Nanobody variants against an Avibacterium HI0074 family nucleotidyltransferase substrate binding protein

Target sequence: MKQEIRWQQRLQNYQRAFTQLTEFVQQPKLNKFEQQGLVQCFEYNYELAWRVMKDYLNYQGVSDIQGSRDAIRKAFNIGLIDDGQAWLDMVDDRILSVHSYNESTVNQIIEKIYRIYYPLFGQFEQKMVALCQENLA

Starting nanobody (VHH), numbered sequentially along the chain: QVQLQESGGGLVQPGGSLRLSCAASGFLEDYKFWYWVRQAPEKGLEWVSTINLKIDITYYKDSVKGRFTVSRDNAKNTLYLQMNSLKPEDAAQYYCARAIRYSNSSSYRGQGTQVTVSS

This is the structural model for those sequences.
Amino acid sequence: MKQEIRWQQRLQNYQRAFTQLTEFVQQPKLNKFEQQGLVQCFEYNYELAWRVMKDYLNYQGVSDIQGSRDAIRKAFNIGLIDDGQAWLDMVDDRILSVHSYNESTVNQIIEKIYRIYYPLFGQFEQKMVALCQENLA
Amino acid sequence: QVQLQESGGGLVQPGGSLRLSCAASGFLEDYKFWYWVRQAPEKGLEWVSTINLKIDITYYKDSVKGRFTVSRDNAKNTLYLQMNSLKPEDAAQYYCARAIRYSNSSSYRGQGTQVTVSS
Repeated sequence: MKQEIRWQQRLQNYQRAFTQLTEFVQQPKLNKFEQQGLVQCFEYNYELAWRVMKDYLNYQGVSDIQGSRDAIRKAFNIGLIDDGQAWLDMVDDRILSVHSYNESTVNQIIEKIYRIYYPLFGQFEQKMVALCQENLA
Repeated sequence: QVQLQESGGGLVQPGGSLRLSCAASGFLEDYKFWYWVRQAPEKGLEWVSTINLKIDITYYKDSVKGRFTVSRDNAKNTLYLQMNSLKPEDAAQYYCARAIRYSNSSSYRGQGTQVTVSS
């Protein structure tokens, strides 16, 4: 009987959230309510991404990971992600998305989701799925 | 459902140029964002560029900025990737894509076209 590994269980949740985010990206046009859904989906993908990083690092024997920025820096240091600064910028935009005070700020975050963050999530998915397949071998 | 077909790859020396084409079976403007991605042998999928067709602006990965240019021909429903000053690290299978996912669906990208850079 094979026990599921914690970071692999969380990766499954990440992939489900990323499926939803991909569906938003594929739509030709989003109305204002759908844009709110896109931002919420981004927030959820972000939370799952850094928690996958943390769980993977814990599995590799790295302890005392203190929050999302620490997880991201350590993931970059071991080559789990390539664009460390872009991932750190995502932390700031995640905070702004929760406290959205004006349309201009929200529209800038949405543009960055399409241009920067969605590609990062896709590259991260492919990396972690590849590591999951290696672990099963 | 939009079908995608990449072409124009080949063998080129370092410093050379290639122009890749991505023929779509439907209208490019049905979607706001399109992507170019690449995959080297035994490596992961790497984002190269994003084009926003509504404002006609393209964004590039830092390592290709200034060397690669995306363009389009709406009458032919075709995207192009002009690659100049090619380096060995640019060698990869290149894809145009509507989405960037783990490689389980051909509806997101075409078959790809191989770019090889060697002296």

All structures here are computed models, and the binding outcomes are predictions drawn from them, not measurements.

Round 1. Arg98Gly, in the binder's CDR3, is predicted to bind more weakly than the starting design. The arginine only grazes target Val25 and Gln26, yet the glycine variant has no reliable pose. Added loop flexibility is one possible cause. The start remains the running best.

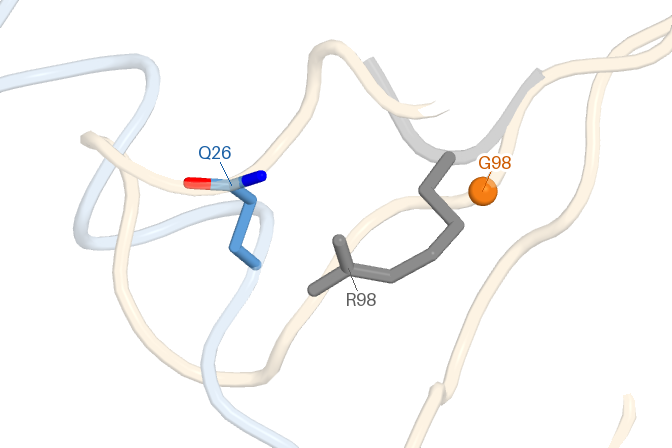
Arg98Gly overlaid on the earlier pose near target Gln26, with the old side chain gray, the new one orange and target residues blue. Each close-up shows one of several predicted models, with close polar atoms joined by dashes; the discussion ignores those that don't recur across predictions.

Round 2. Tyr35Ala, in CDR1, underperforms in silico. The tyrosine rests against target Val25 and Tyr118 and hydrogen-bonds to the backbone of Tyr114. With alanine, the binder cannot be placed confidently, plausibly because a methyl group replaces neither the ring nor its hydroxyl.

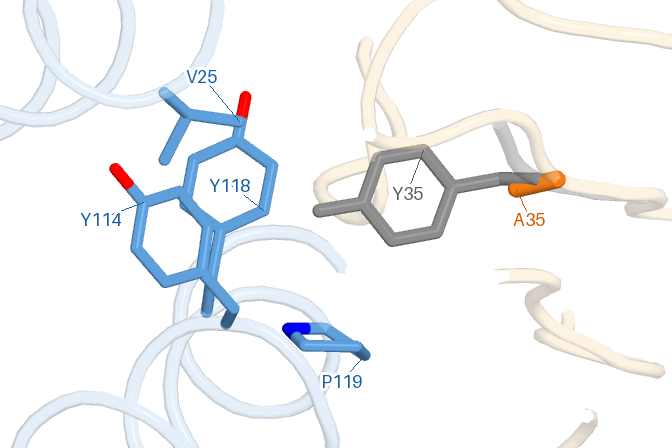
Tyr35Ala overlaid on the earlier pose, with target Val25, Tyr114, Tyr118 and Pro119.

Round 3. With Tyr102Gln in CDR3, predicted binding is reduced. Tyr102 lies along target Glu125, Gln126 and Val129, hydrogen-bonding to Gln133 and, through its backbone, to Glu125. The glutamine model is too uncertain to show which contacts survive.

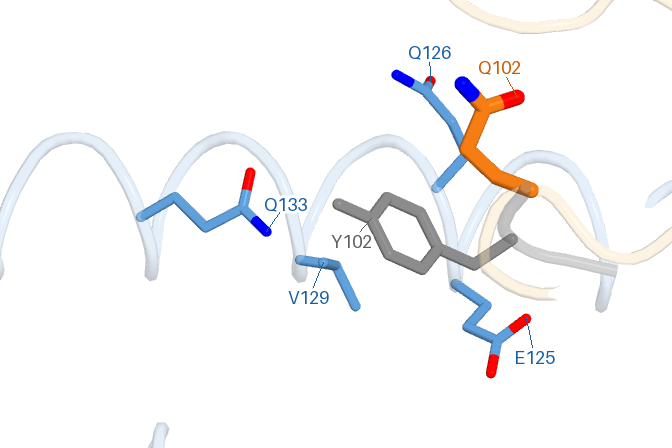
Tyr102Gln beside target Glu125, Gln126, Val129 and Gln133.

Round 4. The CDR3 swap Ile100His is predicted to be deleterious. Isoleucine fits against target Tyr118, Pro119 and Gly122, and its backbone hydrogen-bonds to Tyr118. The variant has no dependable pose; a polar imidazole may be a poor match for this largely nonpolar stretch of helix.

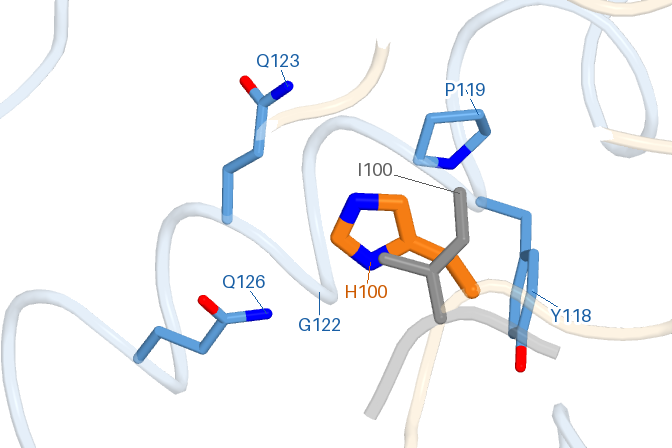
Ile100His with target Tyr118, Pro119, Gly122, Gln123 and Gln126.

Round 5. Tyr102Ser + Ser107Asn, both in CDR3, outperforms the start in silico and becomes the running best. Ser102 keeps the backbone bond to target Glu125 and the packing along Glu125, Gln126 and Val129, while trading the Gln133 hydrogen bond for another to Glu125. A short hydroxyl side chain is a natural partner for a nearby carboxylate. Binder position 107 has no lasting target contact before or after. Elsewhere, binder Arg98 gains a hydrogen bond to target Gln26, and binder Tyr35 loses its packing against target Val25. Neither swap is tested alone, so the gain belongs to the pair.

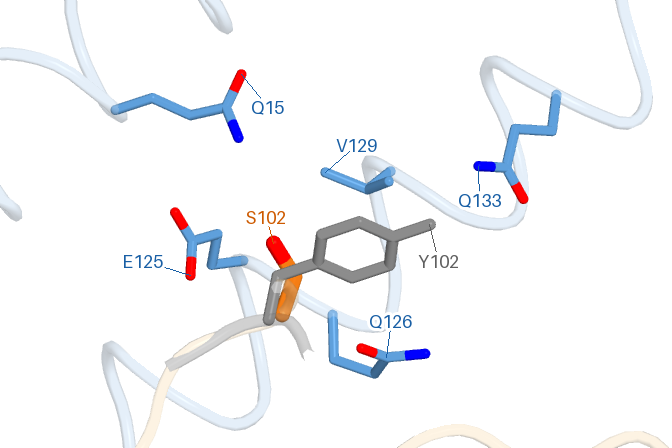
Tyr102Ser with target Gln15, Glu125, Gln126, Val129 and Gln133.

Round 6. Predicted binding is improved by Phe33Leu in CDR1, which is carried forward. Leucine sits against target Tyr114 as phenylalanine does, and binder Lys32 now packs there too, perhaps because the smaller neighbor leaves it room. The gain comes despite binder Tyr35 losing its hydrogen bond to target Tyr114 and its contact with Pro119, and binder Arg98 losing its bond to target Gln26.

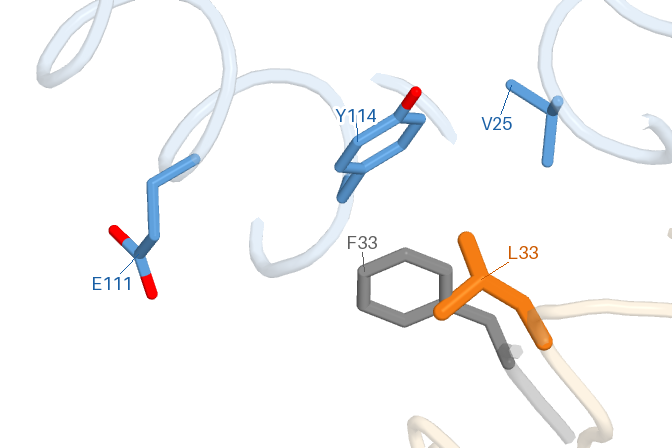
Phe33Leu among target Val25, Glu111 and Tyr114.

Round 7. Arg98Gln is predicted to bind much more weakly than the running best. Either residue only brushes target Gln26, but CDR1 loses packing: binder Tyr31 against target Gln26, and binder Lys32 against target Tyr114. This suggests that the arginine helps to position the neighboring loop.

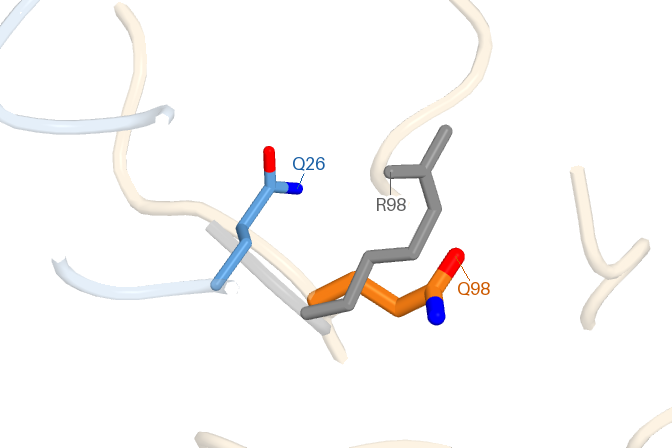
Arg98Gln next to target Gln26.

Round 8. Arg98Tyr underperforms by a wide margin in silico. No convincing complex emerges with a rigid aromatic ring replacing the flexible, charged side chain. Arginine's faint contact with target Gln26 does not explain so large a drop.

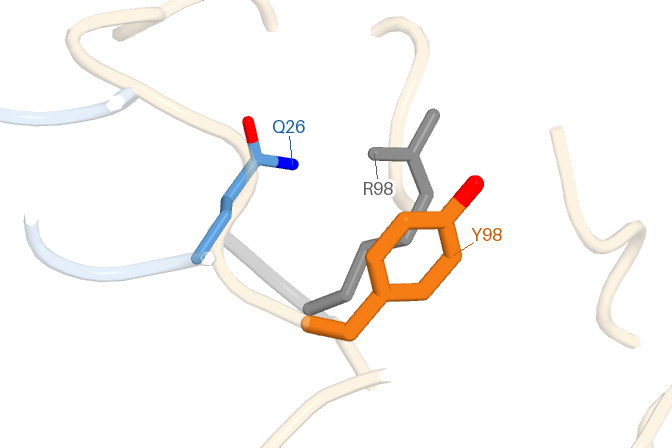
Arg98Tyr overlaid on the earlier pose near target Gln26.

Round 9. Tyr108Leu, at the end of CDR3, reduces predicted binding. The tyrosine lightly touches target Thr22 and Gln26, whereas leucine makes no persistent contact, and binder Tyr31 also loses its packing against target Gln26. The larger ring may help to organize the binder around that glutamine.

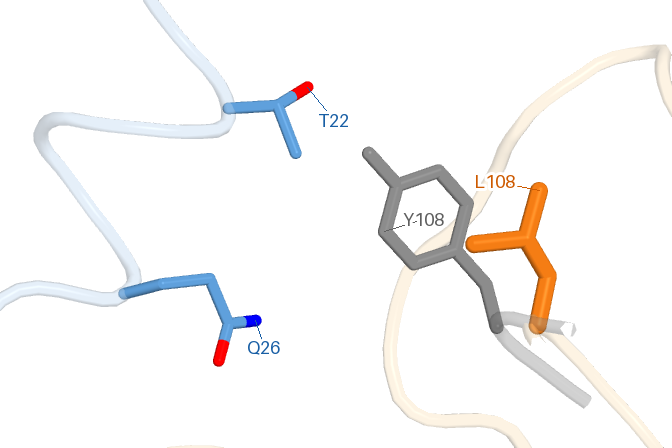
Tyr108Leu with target Thr22 and Gln26.

Round 10. Lys32Phe, in CDR1, is predicted to be deleterious. Lysine lies against target Pro28 and Tyr114 and hydrogen-bonds to the latter. Phenylalanine keeps that packing and adds target Gln27, but has no donor for the hydrogen bond. The extra surface apparently fails to repay the lost polar contact.

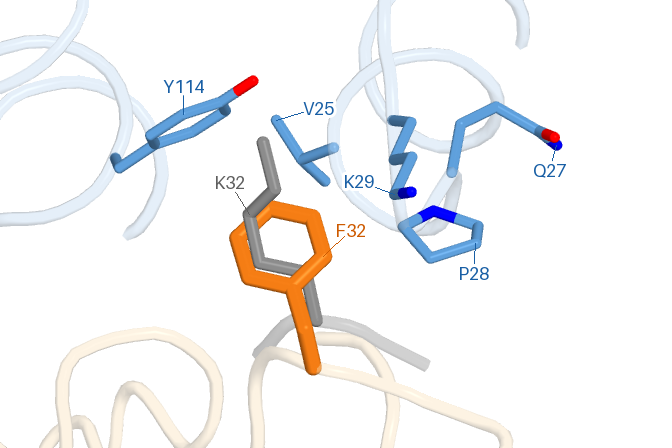
Lys32Phe with target Val25, Gln27, Pro28, Lys29 and Tyr114.

Round 11. With Arg98Leu, predicted binding is sharply reduced. The arginine's glancing contact with target Gln26 gives way to a complex that cannot be modeled reliably. Alongside the glycine, glutamine and tyrosine results, this hints that arginine's reach or charge matters more than simple bulk.

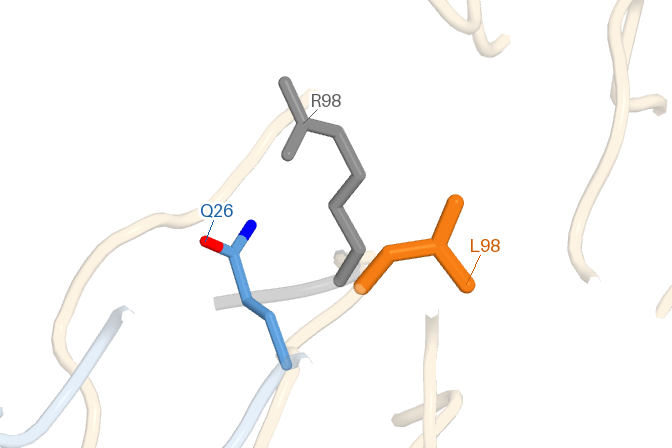
Arg98Leu overlaid on the earlier pose near target Gln26.

Round 12. The CDR1 swap Tyr31Glu is predicted to be strongly deleterious. Tyrosine leans on target Gln26, while the glutamate variant settles into no clear pose. Either the missing ring or the new negative charge could be responsible, and this round cannot separate them.

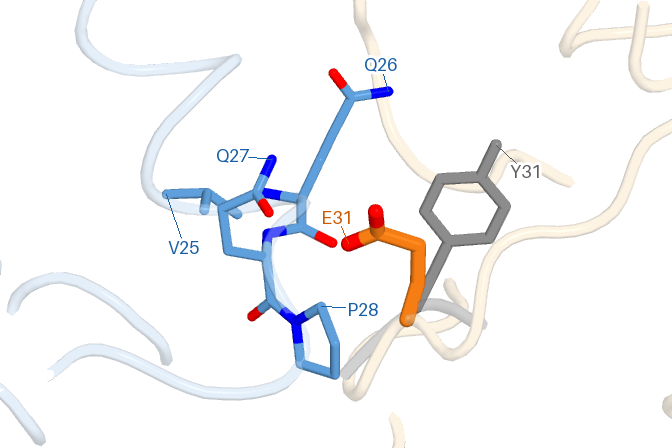
Tyr31Glu overlaid on the earlier pose, with target Val25, Gln26, Gln27 and Pro28.

Round 13. Tyr35Ile + Arg98His falls far below the running best in predicted binding. Ile35 scarcely reaches target Tyr118, against which the tyrosine packs. His98 and binder Leu33 gain backbone hydrogen bonds to target Gln26, and binder Lys32 bonds to the backbone of target Gln27. However, binder Arg101 loses its packing against target Thr19 and Thr22, and binder Ser102 loses a hydrogen bond to target Glu125. The new bonds seem not to offset the loosened CDR3, though neither swap can be blamed alone.

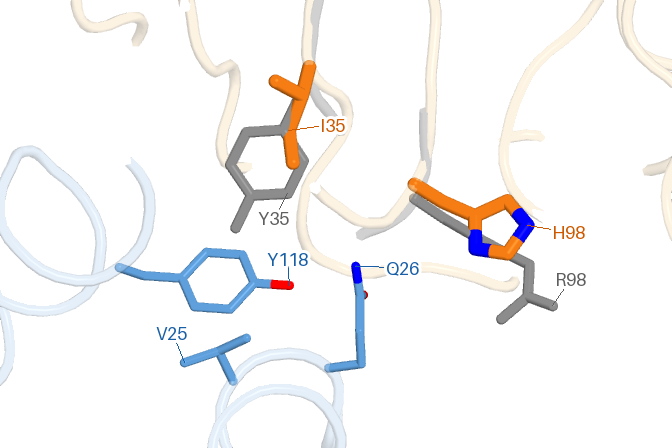
Tyr35Ile + Arg98His with target Val25, Gln26 and Tyr118.

Round 14. Ile100Asn + Arg101His, in CDR3, greatly underperforms in silico. In the running best, Ile100 covers target Tyr118, Pro119 and Gly122. Binder Arg101 stretches across target Phe18, Thr19 and Thr22, hydrogen-bonds to Thr19 and forms a salt bridge with Glu125. The variant has no trustworthy pose. Asparagine gives up nonpolar surface, and histidine is shorter than arginine and mostly uncharged, so either or both may contribute.

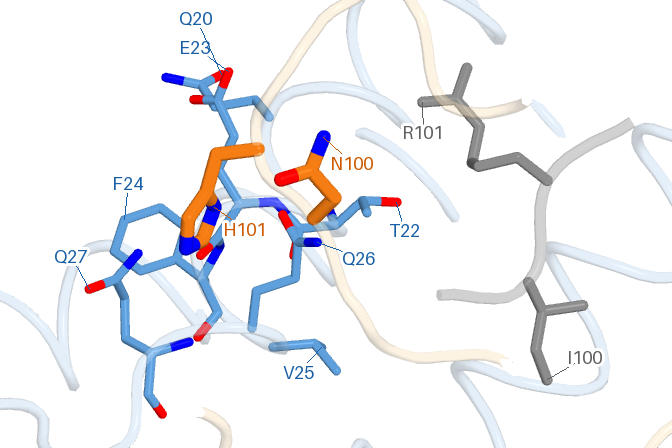
Ile100Asn + Arg101His overlaid on the earlier pose, with target Gln20 and Thr22 through Gln27.

Round 15. Tyr31Lys is predicted to bind more tightly and becomes the running best. Lysine packs against target Gln26 as tyrosine does, so the contacts alone do not explain the gain. The ring appears dispensable, and the contrast with glutamate suggests that positive charge suits this position better than negative.

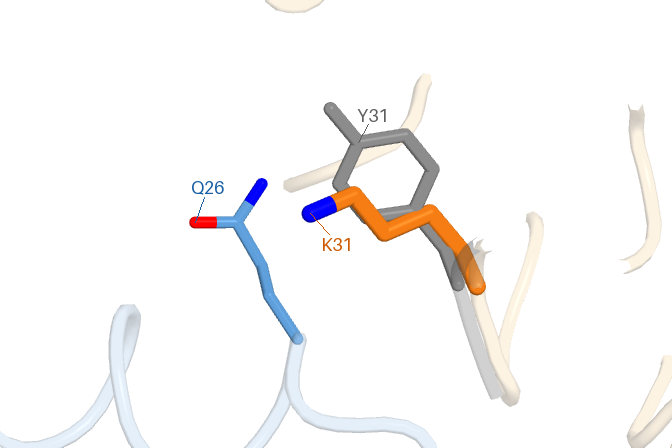
Tyr31Lys beside target Gln26.

Round 16. For Lys31Ser + Tyr35Phe, predicted binding is greatly reduced. Before the swaps, Lys31 meets target Gln26 and binder Tyr35 meets target Tyr118; afterward, the binder's placement is uncertain. Serine may be too short, or the tyrosine hydroxyl may matter, but the paired change leaves this open.

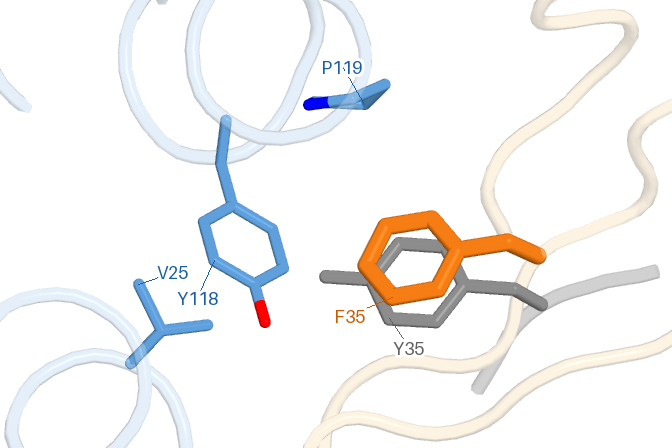
Tyr35Phe with target Val25, Tyr118 and Pro119.

Round 17. Asp30Ala, in CDR1, is predicted to be beneficial and is kept. Aspartate only skims target Gln26 and Pro28, and alanine has no stable contact. Binder Lys32, however, gains packing and a backbone hydrogen bond with target Gln26, plus a bond to the backbone of Gln27, while binder Leu33 loses its packing against target Tyr114. Removing a nearby negative charge may free the lysine to engage the target.

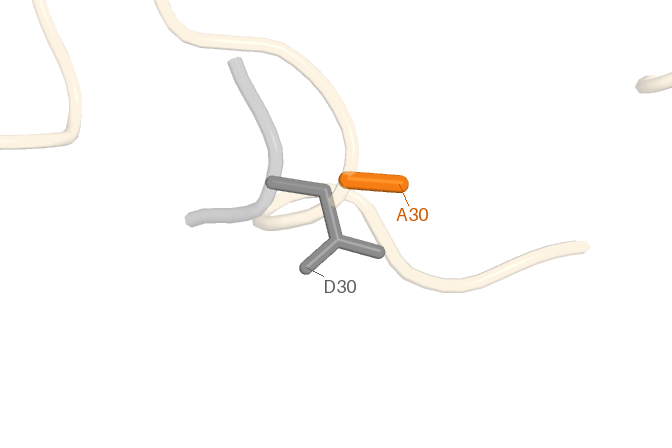
Asp30Ala, with no target residue close enough to be drawn.

The best design of the series carries Asp30Ala + Tyr31Lys + Phe33Leu + Tyr102Ser + Ser107Asn. It far outperforms the start in silico, and its interface is modeled with confidence.

Final sequence: QVQLQESGGGLVQPGGSLRLSCAASGFLEAKKLWYWVRQAPEKGLEWVSTINLKIDITYYKDSVKGRFTVSRDNAKNTLYLQMNSLKPEDAAQYYCARAIRSSNSSNYRGQGTQVTVSS

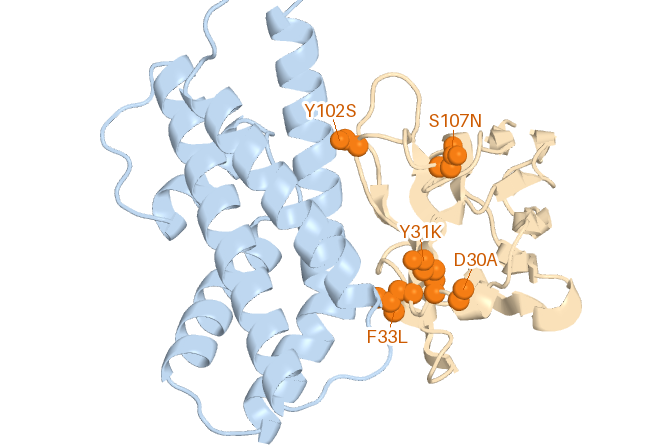
The final complex, with the target pale blue, the binder pale orange and side chains that differ from the start as orange spheres.

On the target's helices, the predictions favor a CDR3 with nonpolar isoleucine at 100, against target Tyr118, Pro119 and Gly122, and a long, positive arginine at 101, reaching target Thr19 and Glu125. Serine at binder position 102 also bonds to that glutamate. The evidence for Arg101 and Ser102 comes from contacts and paired swaps. Binder Tyr35 is best left against target Tyr118. Binder Leu45, Trp47 and Tyr59, never varied, extend the interface to target Gln126, to Pro119 and Gln123, and to Glu111 and Arg115, respectively.

Around target Gln26, the predictions favor a more positive CDR1: small, neutral alanine at 30, lysines at 31 and 32, the latter hydrogen-bonding to target Tyr114 and Gln27, and leucine at 33 against target Val25. They disfavor acidic residues at binder positions 30 and 31, phenylalanine at 32, smaller side chains at 35, polar replacements at 100 and glutamine at 102. Sparse contact is also a poor reason to replace a residue: binder Arg98 and Tyr108 touch little of the target, yet every variant lacking either is predicted to bind more weakly.